# Pairing a Binder with an Edge Strand: A DUF2442 Case Study

The target is a DUF2442 domain-containing protein from bacteria, and the binder is a 92-residue minibinder. Every structure and every outcome described here was computed; nothing was measured in a laboratory.

Target sequence: MNYELVDAKYVKDFVVWVQFDDGVQGEIDLKPELYGPVFEPLLDPSQFRKFSIHPEFHTLVWESGADIAPEFLHEKAQSCGGIEENRRF

Starting design: QVRVVLDEPVSPYRLSREDVLEILRRVFGEELERALRENRVYEGSARVILEDKDGREIVRDIEVEVEGRRAVVYFYDAETGELLRARLFALR

The predicted pose of the binder on its target:
Amino acid sequence: MNYELVDAKYVKDFVVWVQFDDGVQGEIDLKPELYGPVFEPLLDPSQFRKFSIHPEFHTLVWESGADIAPEFLHEKAQSCGGIEENRRF
Amino acid sequence: QVRVVLDEPVSPYRLSREDVLEILRRVFGEELERALRENRVYEGSARVILEDKDGREIVRDIEVEVEGRRAVVYFYDAETGELLRARLFALR
């Protein structure tokens, strides 16, 4: 893995902005991922906003044990918030 | 029960993407691959022995849910049944 998640901020709804140390950054809509027994409870906006970056593993993590791999976020940031289909930013 | 050898100290929180893919391949293998080819949702569970390079072992109960390129792996403490982590990642 040639990059690390270094920042994440709530934007709106179920969208999080993320930034990696390789310069990749973008806004990711996580709503489509919020299903199943551990991720569905994050459809409560007050719970969704309570994410952090795990200090040791640098994953996006919630107190409930929900965890998102940096590679997932990195790919999405390149596809959705970056340059996937001539999207500007 | 399947034994998986890791390059790092035993910890589900330190598993690389490659380590997780190896666990999925070793533990769920043929059935998972079939479901992916058939574009079906796959659900599986197993008890695994994670062993680091120093020979330390830890036992975890693992559940997996795979749909398309979305995978969630649930790691449970084998003695207490407590959910330790549910990690979402993409399969490529």
């Amino acid at each position: 893995m040639n990059y690390e998640l270094v920042d994440a901020k709530y934007v709106k709804d179920f969208v999080v902005w993320v930034q990696f140390d390789d310069g990749v950054q973008g806004e990711i809509d996580l709503k489509p991922e919020l299903y199943g027994p551990v991720f569905e409870p994050l459809l409560d906006p007050s719970q969704f906003r309570k994410f952090s970056i795990h200090p040791e593993f640098h994953t996006l993590v919630w107190e409930s044990g929900a965890d998102i791999a940096p590679e997932f976020l990195h790919e999405k940031a390149q596809s959705c918030g970056g340059i996937e289909e001539n999207r500007r930013f | 029960q399947v034994r998986v050898v890791l390059d790092e100290p035993v910890s589900p929180y330190r598993l690389s993407r490659e380590d997780v893919l190896e666990i999925l391949r070793r533990v769920f293998g043929e059935e998972l691959e079939r479901a992916l080819r058939e574009n079906r949702v796959y659900e599986g569970s197993a008890r695994v022995i994670l062993e680091d390079k120093d020979g330390r072992e830890i036992v975890r109960d693992i559940e997996v849910e795979v749909e398309g390129r979305r995978a969630v792996v649930y790691f449970y403490d084998a003695e207490t049944g407590e959910l330790l982590r549910a990690r979402l990642f993409a399969l490529r």

In the starting model, strand 5 of the binder lay along the target strand running from G65 to A69. The binder's A86 and L88 made backbone hydrogen bonds there, and L88 also reached E33, F39, I68 and F72. The binder's R85 and R87 paired with the target's D67. On strand 4, R70 held E33 and Y35, V72 met F39, and Y74 covered P37 and V38. E67, on strand 3, hydrogen-bonded to Y35. At the other end, Y13 and R14 met the target's F57 and E56, and R17 on helix 1 lay against E71.

## Mutations R14->E, R87->Q and L88->Y

The first candidate changed three contact residues. R14 formed a salt bridge with the target's E56, R87 formed one with D67 and also touched A69, and L88 filled the pocket lined by E33, F39, I68 and F72. The variant's predicted target affinity was far lower than the starting design's, so the start was kept. No reliable modelled pose remained from which to read new contacts. Losing two positive charges that faced target acids may have contributed, but the three effects cannot be separated.

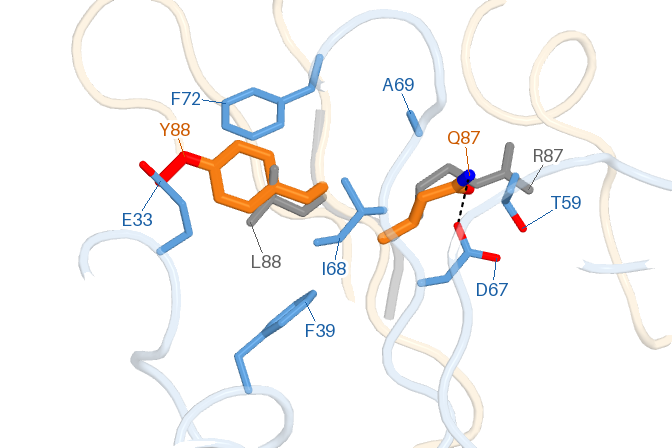
Close-up of L88->Y and R87->Q near the target's F39, D67, I68 and F72, with old side chains gray, new ones orange and target residues blue. Only one of the repeated predictions is pictured each time, with dashes for its possible hydrogen bonds; the text goes by what most predictions agree on, which may be fewer bonds.

## Mutations R17->I, R70->L and L83->F

R17 rested on the target's E71. R70 formed a salt bridge with E33 and hydrogen bonds with Y35, and L83 came only marginally near V38 and S64. Following these mutations, the binder was predicted to bind the target more weakly than the best design so far, which was still the start. I17 kept its contact with E71 and F83 gained V38 and G65, but L70 touched only F72. A likely factor is that leucine cannot replace arginine's charge beside E33.

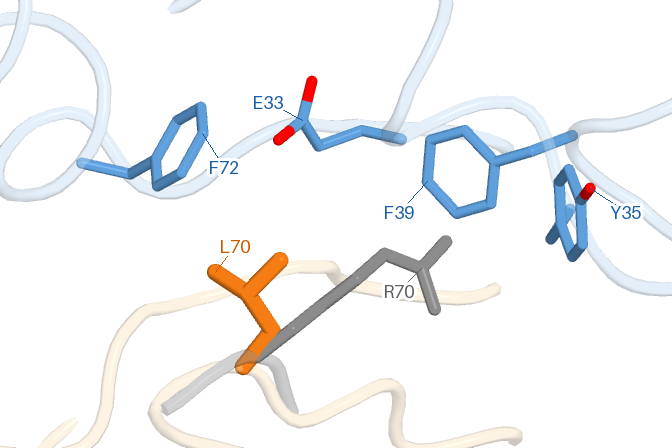
Close-up of R70->L near the target's E33, Y35, F39 and F72.

## Mutations R14->Q, L88->Y and F89->L

Here R14 again gave up its salt bridge partner E56, L88 its place among E33, F39, I68 and F72, and F89 its contact with A69. In this variant, the binder's hold on the target was predicted to be much weaker, and the start was retained. The model offered no dependable pose. Tyrosine is bulkier and more polar than leucine, which may suit that greasy pocket poorly, though the other two mutations could share the blame.

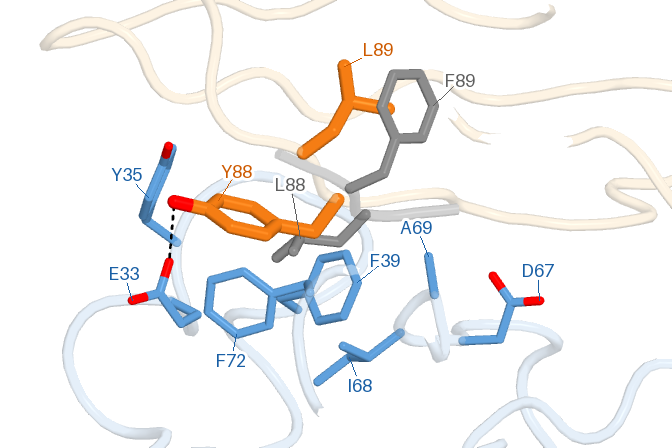
Close-up of L88->Y and F89->L near the target's F39, I68, A69 and F72.

## Mutations R17->M, E65->R and R70->E

R17 lay against E71, E65 only brushed P37, and R70 held E33 and Y35. For this variant, the predicted binding affinity declined sharply, so none of the mutations was kept. The new contacts could not be read with confidence. E70 would place a negative charge near the target's E33, a plausible source of repulsion within a mixed result.

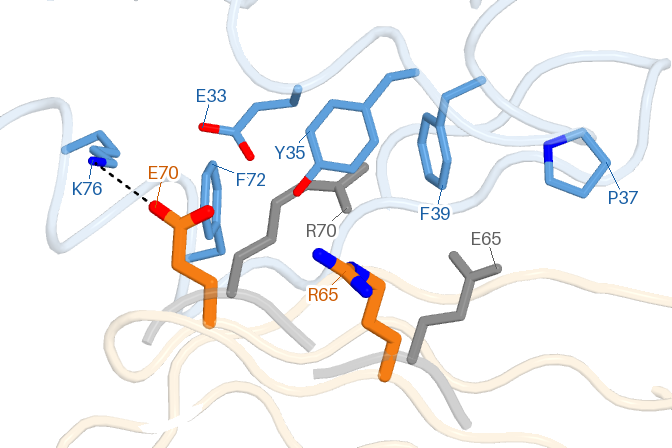
Close-up of R70->E and E65->R near the target's E33, Y35 and P37.

## Mutations Y13->F, R69->D and F75->Q

Y13 packed against the target's F57, while R69 and F75 had no steady contact with the target. With this candidate, predicted binding got better, and all three mutations were carried forward. F13 still packed against F57, and neither D69 nor Q75 gained a partner. The contacts therefore do not explain the gain, and no single mutation can be credited.

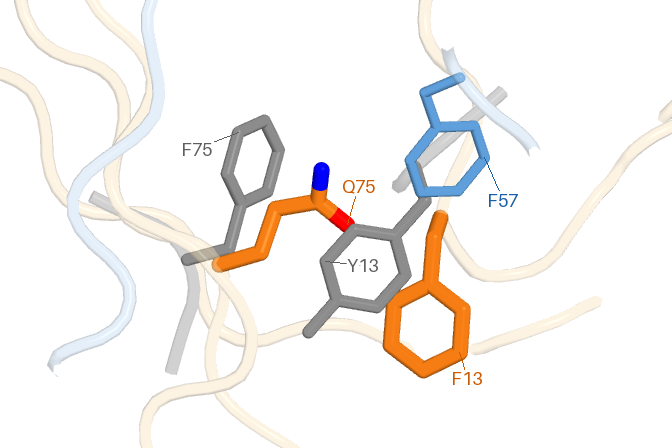
Close-up of Y13->F and F75->Q, with the target's F57.

## Mutations D19->N, V20->L and E67->D

D19 and V20, both on helix 1, did not steadily touch the target; E67 hydrogen-bonded to Y35. This variant's target affinity was predicted to be higher than that of the best design so far, and all three mutations were kept. D67 preserved the hydrogen bond to Y35, L83 now packed against V38, and F89 loosened from A69. The added contact at V38 may have helped, but its cause among the three is unknown.

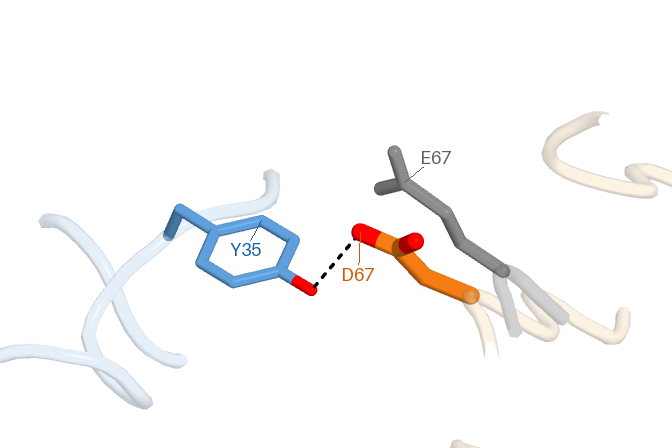
Close-up of E67->D beside the target's Y35.

## Mutations F13->D, R17->Y and L88->R

F13 packed against F57, R17 against E71, and L88 against F39, I68 and F72. Following these mutations, the binder was predicted to bind far more weakly, and the best design so far stood. No trustworthy pose emerged. Two of the changes would put charge against largely hydrophobic target surfaces, a likely but unseparated cost.

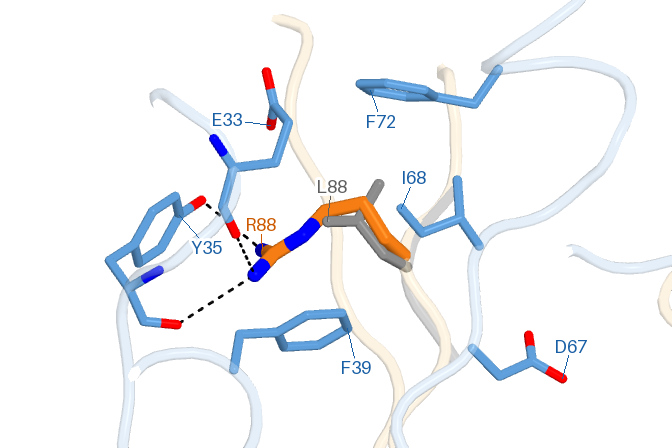
Close-up of L88->R near the target's F39, D67, I68 and F72.

## Mutation D67->E

This single mutation restored glutamate at the binder position that hydrogen-bonded to Y35. In the variant, the binder's predicted hold on the target was about the same, so aspartate stayed. E67 made the same hydrogen bond. Both side chains are acidic, which probably explains why either served.

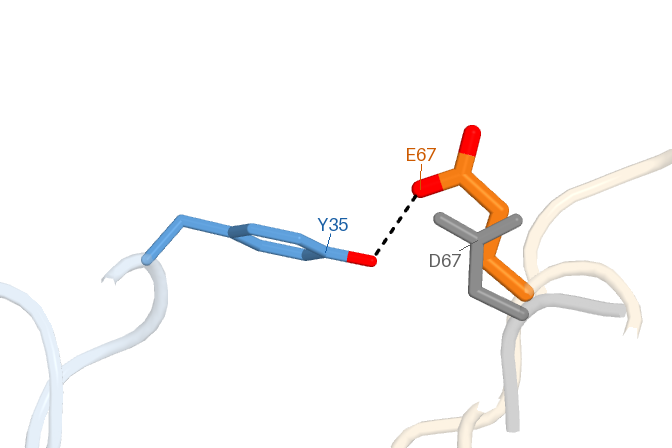
Close-up of D67->E beside the target's Y35.

## Mutations L83->I, L88->Y and F89->Q

L83 packed against V38, L88 sat among F39, I68 and F72, and F89 lightly touched A69 and F72. For this variant, the predicted affinity fell steeply, and the mutations were dropped. The interface could not be modelled with confidence. Two of the replacements brought polarity to a hydrophobic region, which may have mattered.

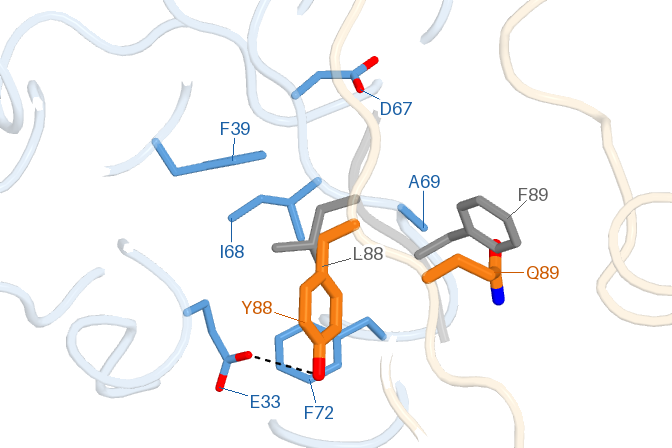
Close-up of L88->Y and F89->Q near the target's F39, I68, A69 and F72.

## Mutations R17->Q, Y74->R and L83->D

R17 lay on E71, Y74 covered P37 and V38, and L83 also met V38. Predicted binding got much worse with this candidate, and the best design so far was unchanged. The modelled arrangement was too uncertain to assign contacts. Charged groups at 74 and 83 would be poor matches for proline and valine, although R17->Q could also have contributed.

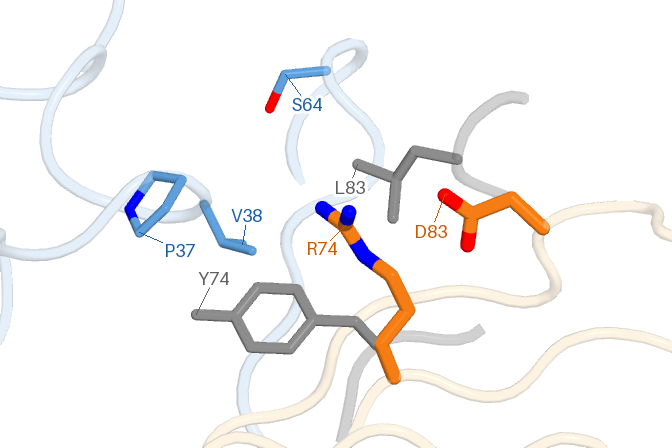
Close-up of Y74->R and L83->D near the target's P37, V38 and S64.

## Mutation R14->V

R14 formed a salt bridge with the target's E56 and packed against F57. Variant R14->V had a higher predicted target affinity than the best design so far, and V14 was carried forward. V14 itself made no steady contact, but neighboring L15 now packed against F57, while R70 lost its side-chain hydrogen bond to Y35. The hydrophobic contact from L15 may have outweighed the lost salt bridge, though the contacts do not settle the matter.

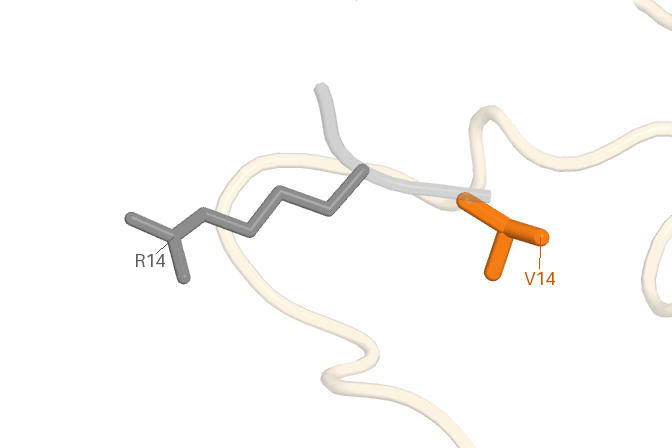
Close-up of R14->V with the old binder laid onto the new pose; no target residue is close enough to be drawn.

## Mutations Y74->N, R85->L and L88->E

Y74 covered P37 and V38, R85 formed a salt bridge with D67, and L88 occupied the F39, I68 and F72 pocket. Following these mutations, the binder was predicted to bind the target far more weakly, so they were discarded. No firm contacts could be read. The set removed a charge pair and placed an acid in a hydrophobic pocket, either of which could plausibly hurt.

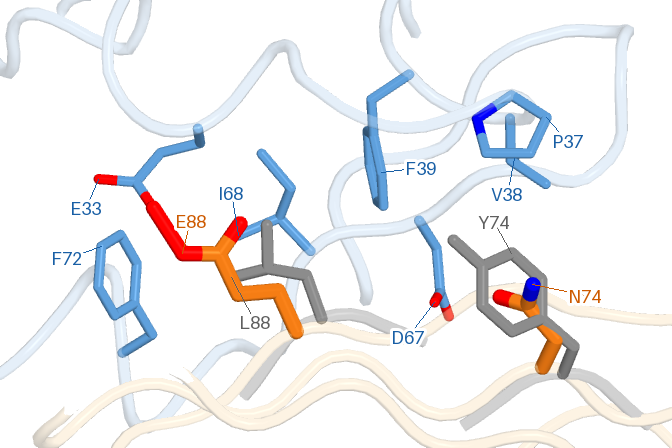
Close-up of L88->E and Y74->N near the target's P37, V38, F39, I68 and F72.

## Mutations R85->I, R87->Y and L88->I

R85 and R87 both formed salt bridges with the target's D67, and L88 packed against F39, I68 and F72. In this variant, the binder's predicted hold on the target was much weaker, and the best design so far remained. The pose was again unreliable. Removing both positive charges facing D67 is a reasonable suspect, but L88->I cannot be cleared.

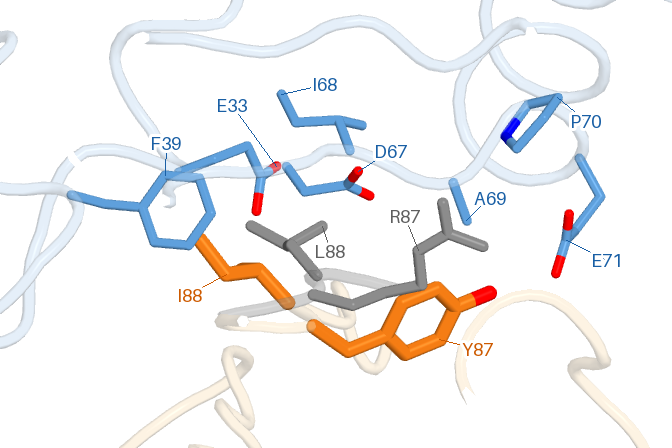
Close-up of L88->I and R87->Y, laid onto the earlier design's pose, near the target's F39, D67, I68 and A69.

## Mutation R17->Q

Tested alone, this mutation replaced the arginine that packed against E71. For the R17->Q variant, predicted affinity declined greatly, and R17 was kept. Q17 made only faint contact with A69 and E71. Nearby, V14 and S16 took over the packing on F57 from F13 and L15. Loss of positive charge beside an acidic residue is the likely reason.

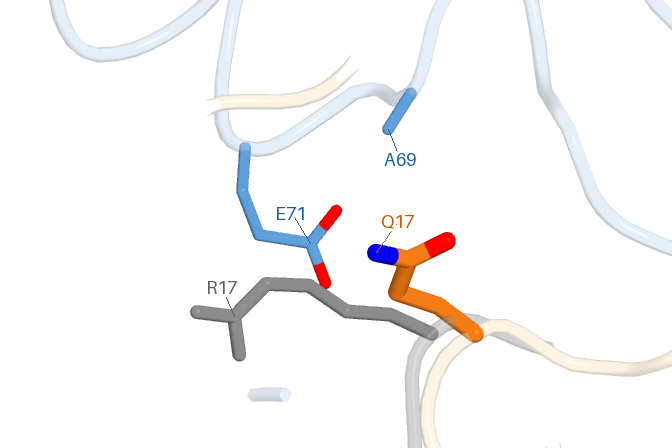
Close-up of R17->Q, with the old binder laid onto the new pose, near the target's A69 and E71.

## Mutation R70->L

R70 formed a salt bridge with E33 and hydrogen-bonded to the backbone of E33 and Y35. With R70->L alone, predicted binding got far worse, and arginine was retained. L70 packed against E33 and F72, and D67 lost its contacts with Y35. Leucine's inability to pair with E33 or form those hydrogen bonds probably explains much of the loss.

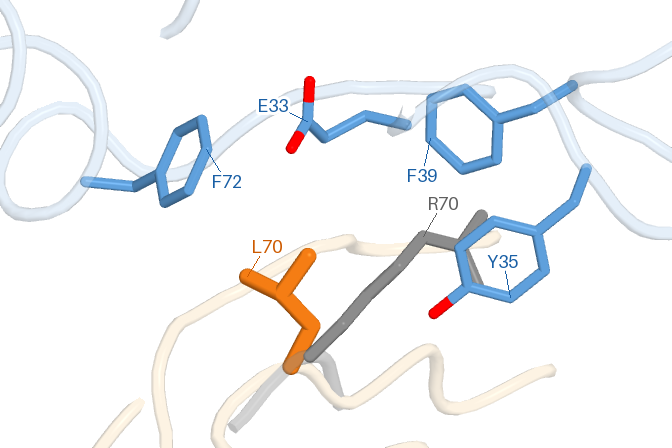
Close-up of R70->L near the target's E33, Y35, F39 and F72.

## Mutation F89->Y

F89 lay lightly against A69, E71 and F72. Variant F89->Y had a lower predicted target affinity than the best design so far, so phenylalanine stayed. Y89 packed against A69, and R17 gained a salt bridge with E75, but L15 lost F57 and R70 no longer packed against E33. With gains and losses mixed, the contacts give no clear reason.

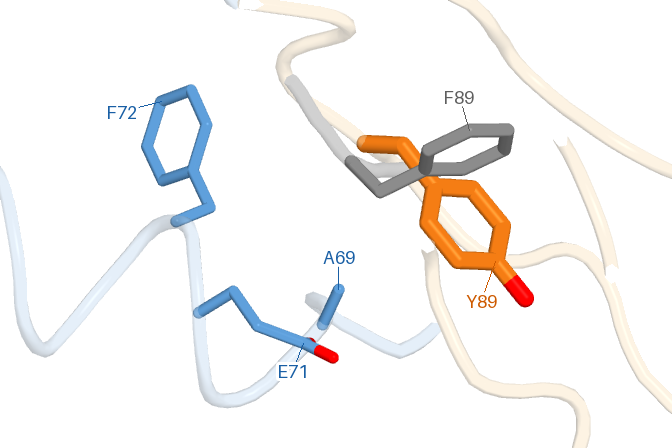
Close-up of F89->Y near the target's A69, E71 and F72.

## Mutation A86->L

A86 packed against V38 and made backbone hydrogen bonds with G65 and D67. Following A86->L, the binder was predicted to bind far more weakly, and alanine was kept. No dependable pose survived. The larger side chain may have crowded the closely paired strands.

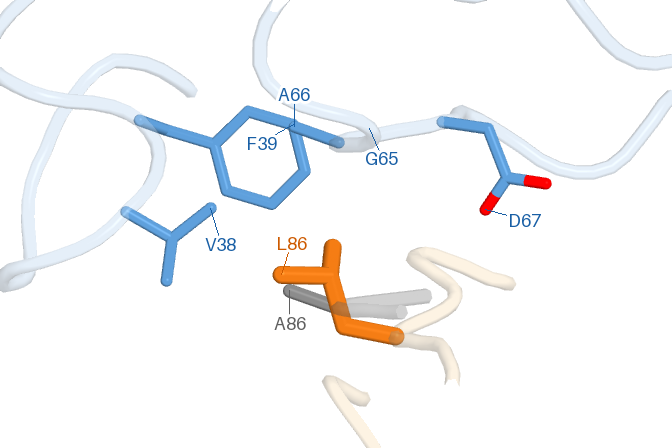
Close-up of A86->L near the target's V38, G65, A66 and D67.

## Mutations A86->R, F89->D and R92->M

A86 held the same strand contacts, F89 lay lightly on A69, E71 and F72, and R92 had no steady target contact. In this variant, the binder's predicted hold on the target was much weaker, and none of the mutations was adopted. The model gave no confident contacts. Bulk at 86 and a negative charge at 89, near E71, are both plausible causes.

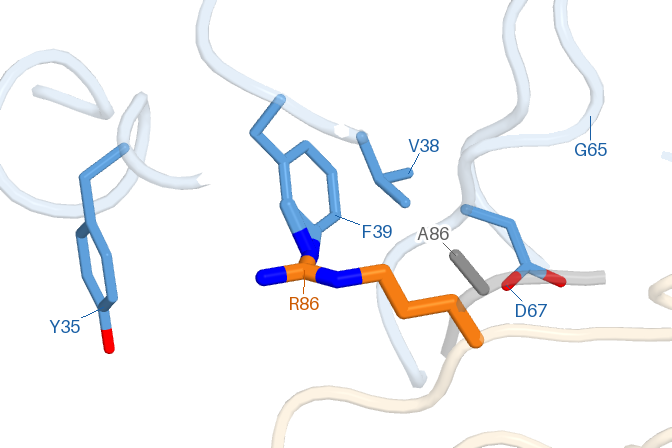
Close-up of A86->R near the target's V38, G65 and D67.

## The final design

The best design overall was the R14->V candidate, which also carried Y13->F, R69->D, F75->Q, D19->N, V20->L and E67->D. Its predicted binding was far better than the start's.

Final design: QVRVVLDEPVSPFVLSRENLLEILRRVFGEELERALRENRVYEGSARVILEDKDGREIVRDIEVEVDGDRAVVYQYDAETGELLRARLFALR

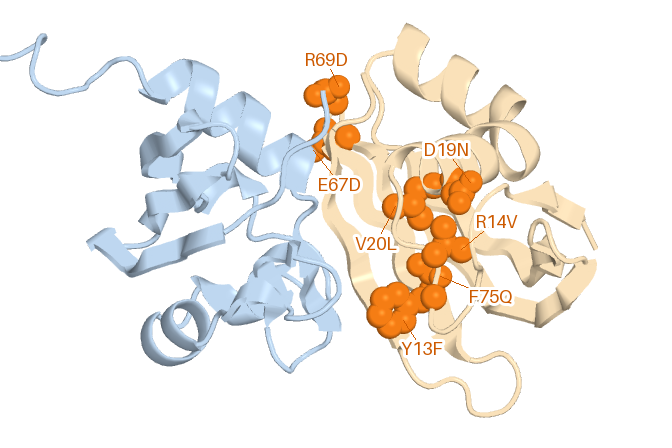
The whole final complex, with the target pale blue, the binder pale orange and the side chains that differ from the start shown as orange spheres.

## What this target wants from a binder

The predictions favor a strand paired with the target's G65 to A69, with a small residue at 86: A86->L alone was very costly. They also favor arginine at 70, facing E33 and Y35, and at 17, beside E71, since single replacements at both were strongly disfavored. An acid at 67 suits Y35, and aspartate and glutamate performed alike.

Other lessons are less certain. Leucine at 88 fits the pocket of F39, I68 and F72; tyrosine, arginine, glutamate and isoleucine all appeared in failing candidates, but never alone. The same caution applies to keeping R85 and R87 opposite D67, and Y74 and L83 against P37 and V38. Phenylalanine at 89 was preferred to tyrosine. Near F57, hydrophobic residues at 13 and 15 look suitable, and the salt bridge from R14 to E56 proved dispensable. What to avoid, then, is bulk at 86, lost positive charge at 17 or 70, and, more tentatively, charge in the hydrophobic pocket.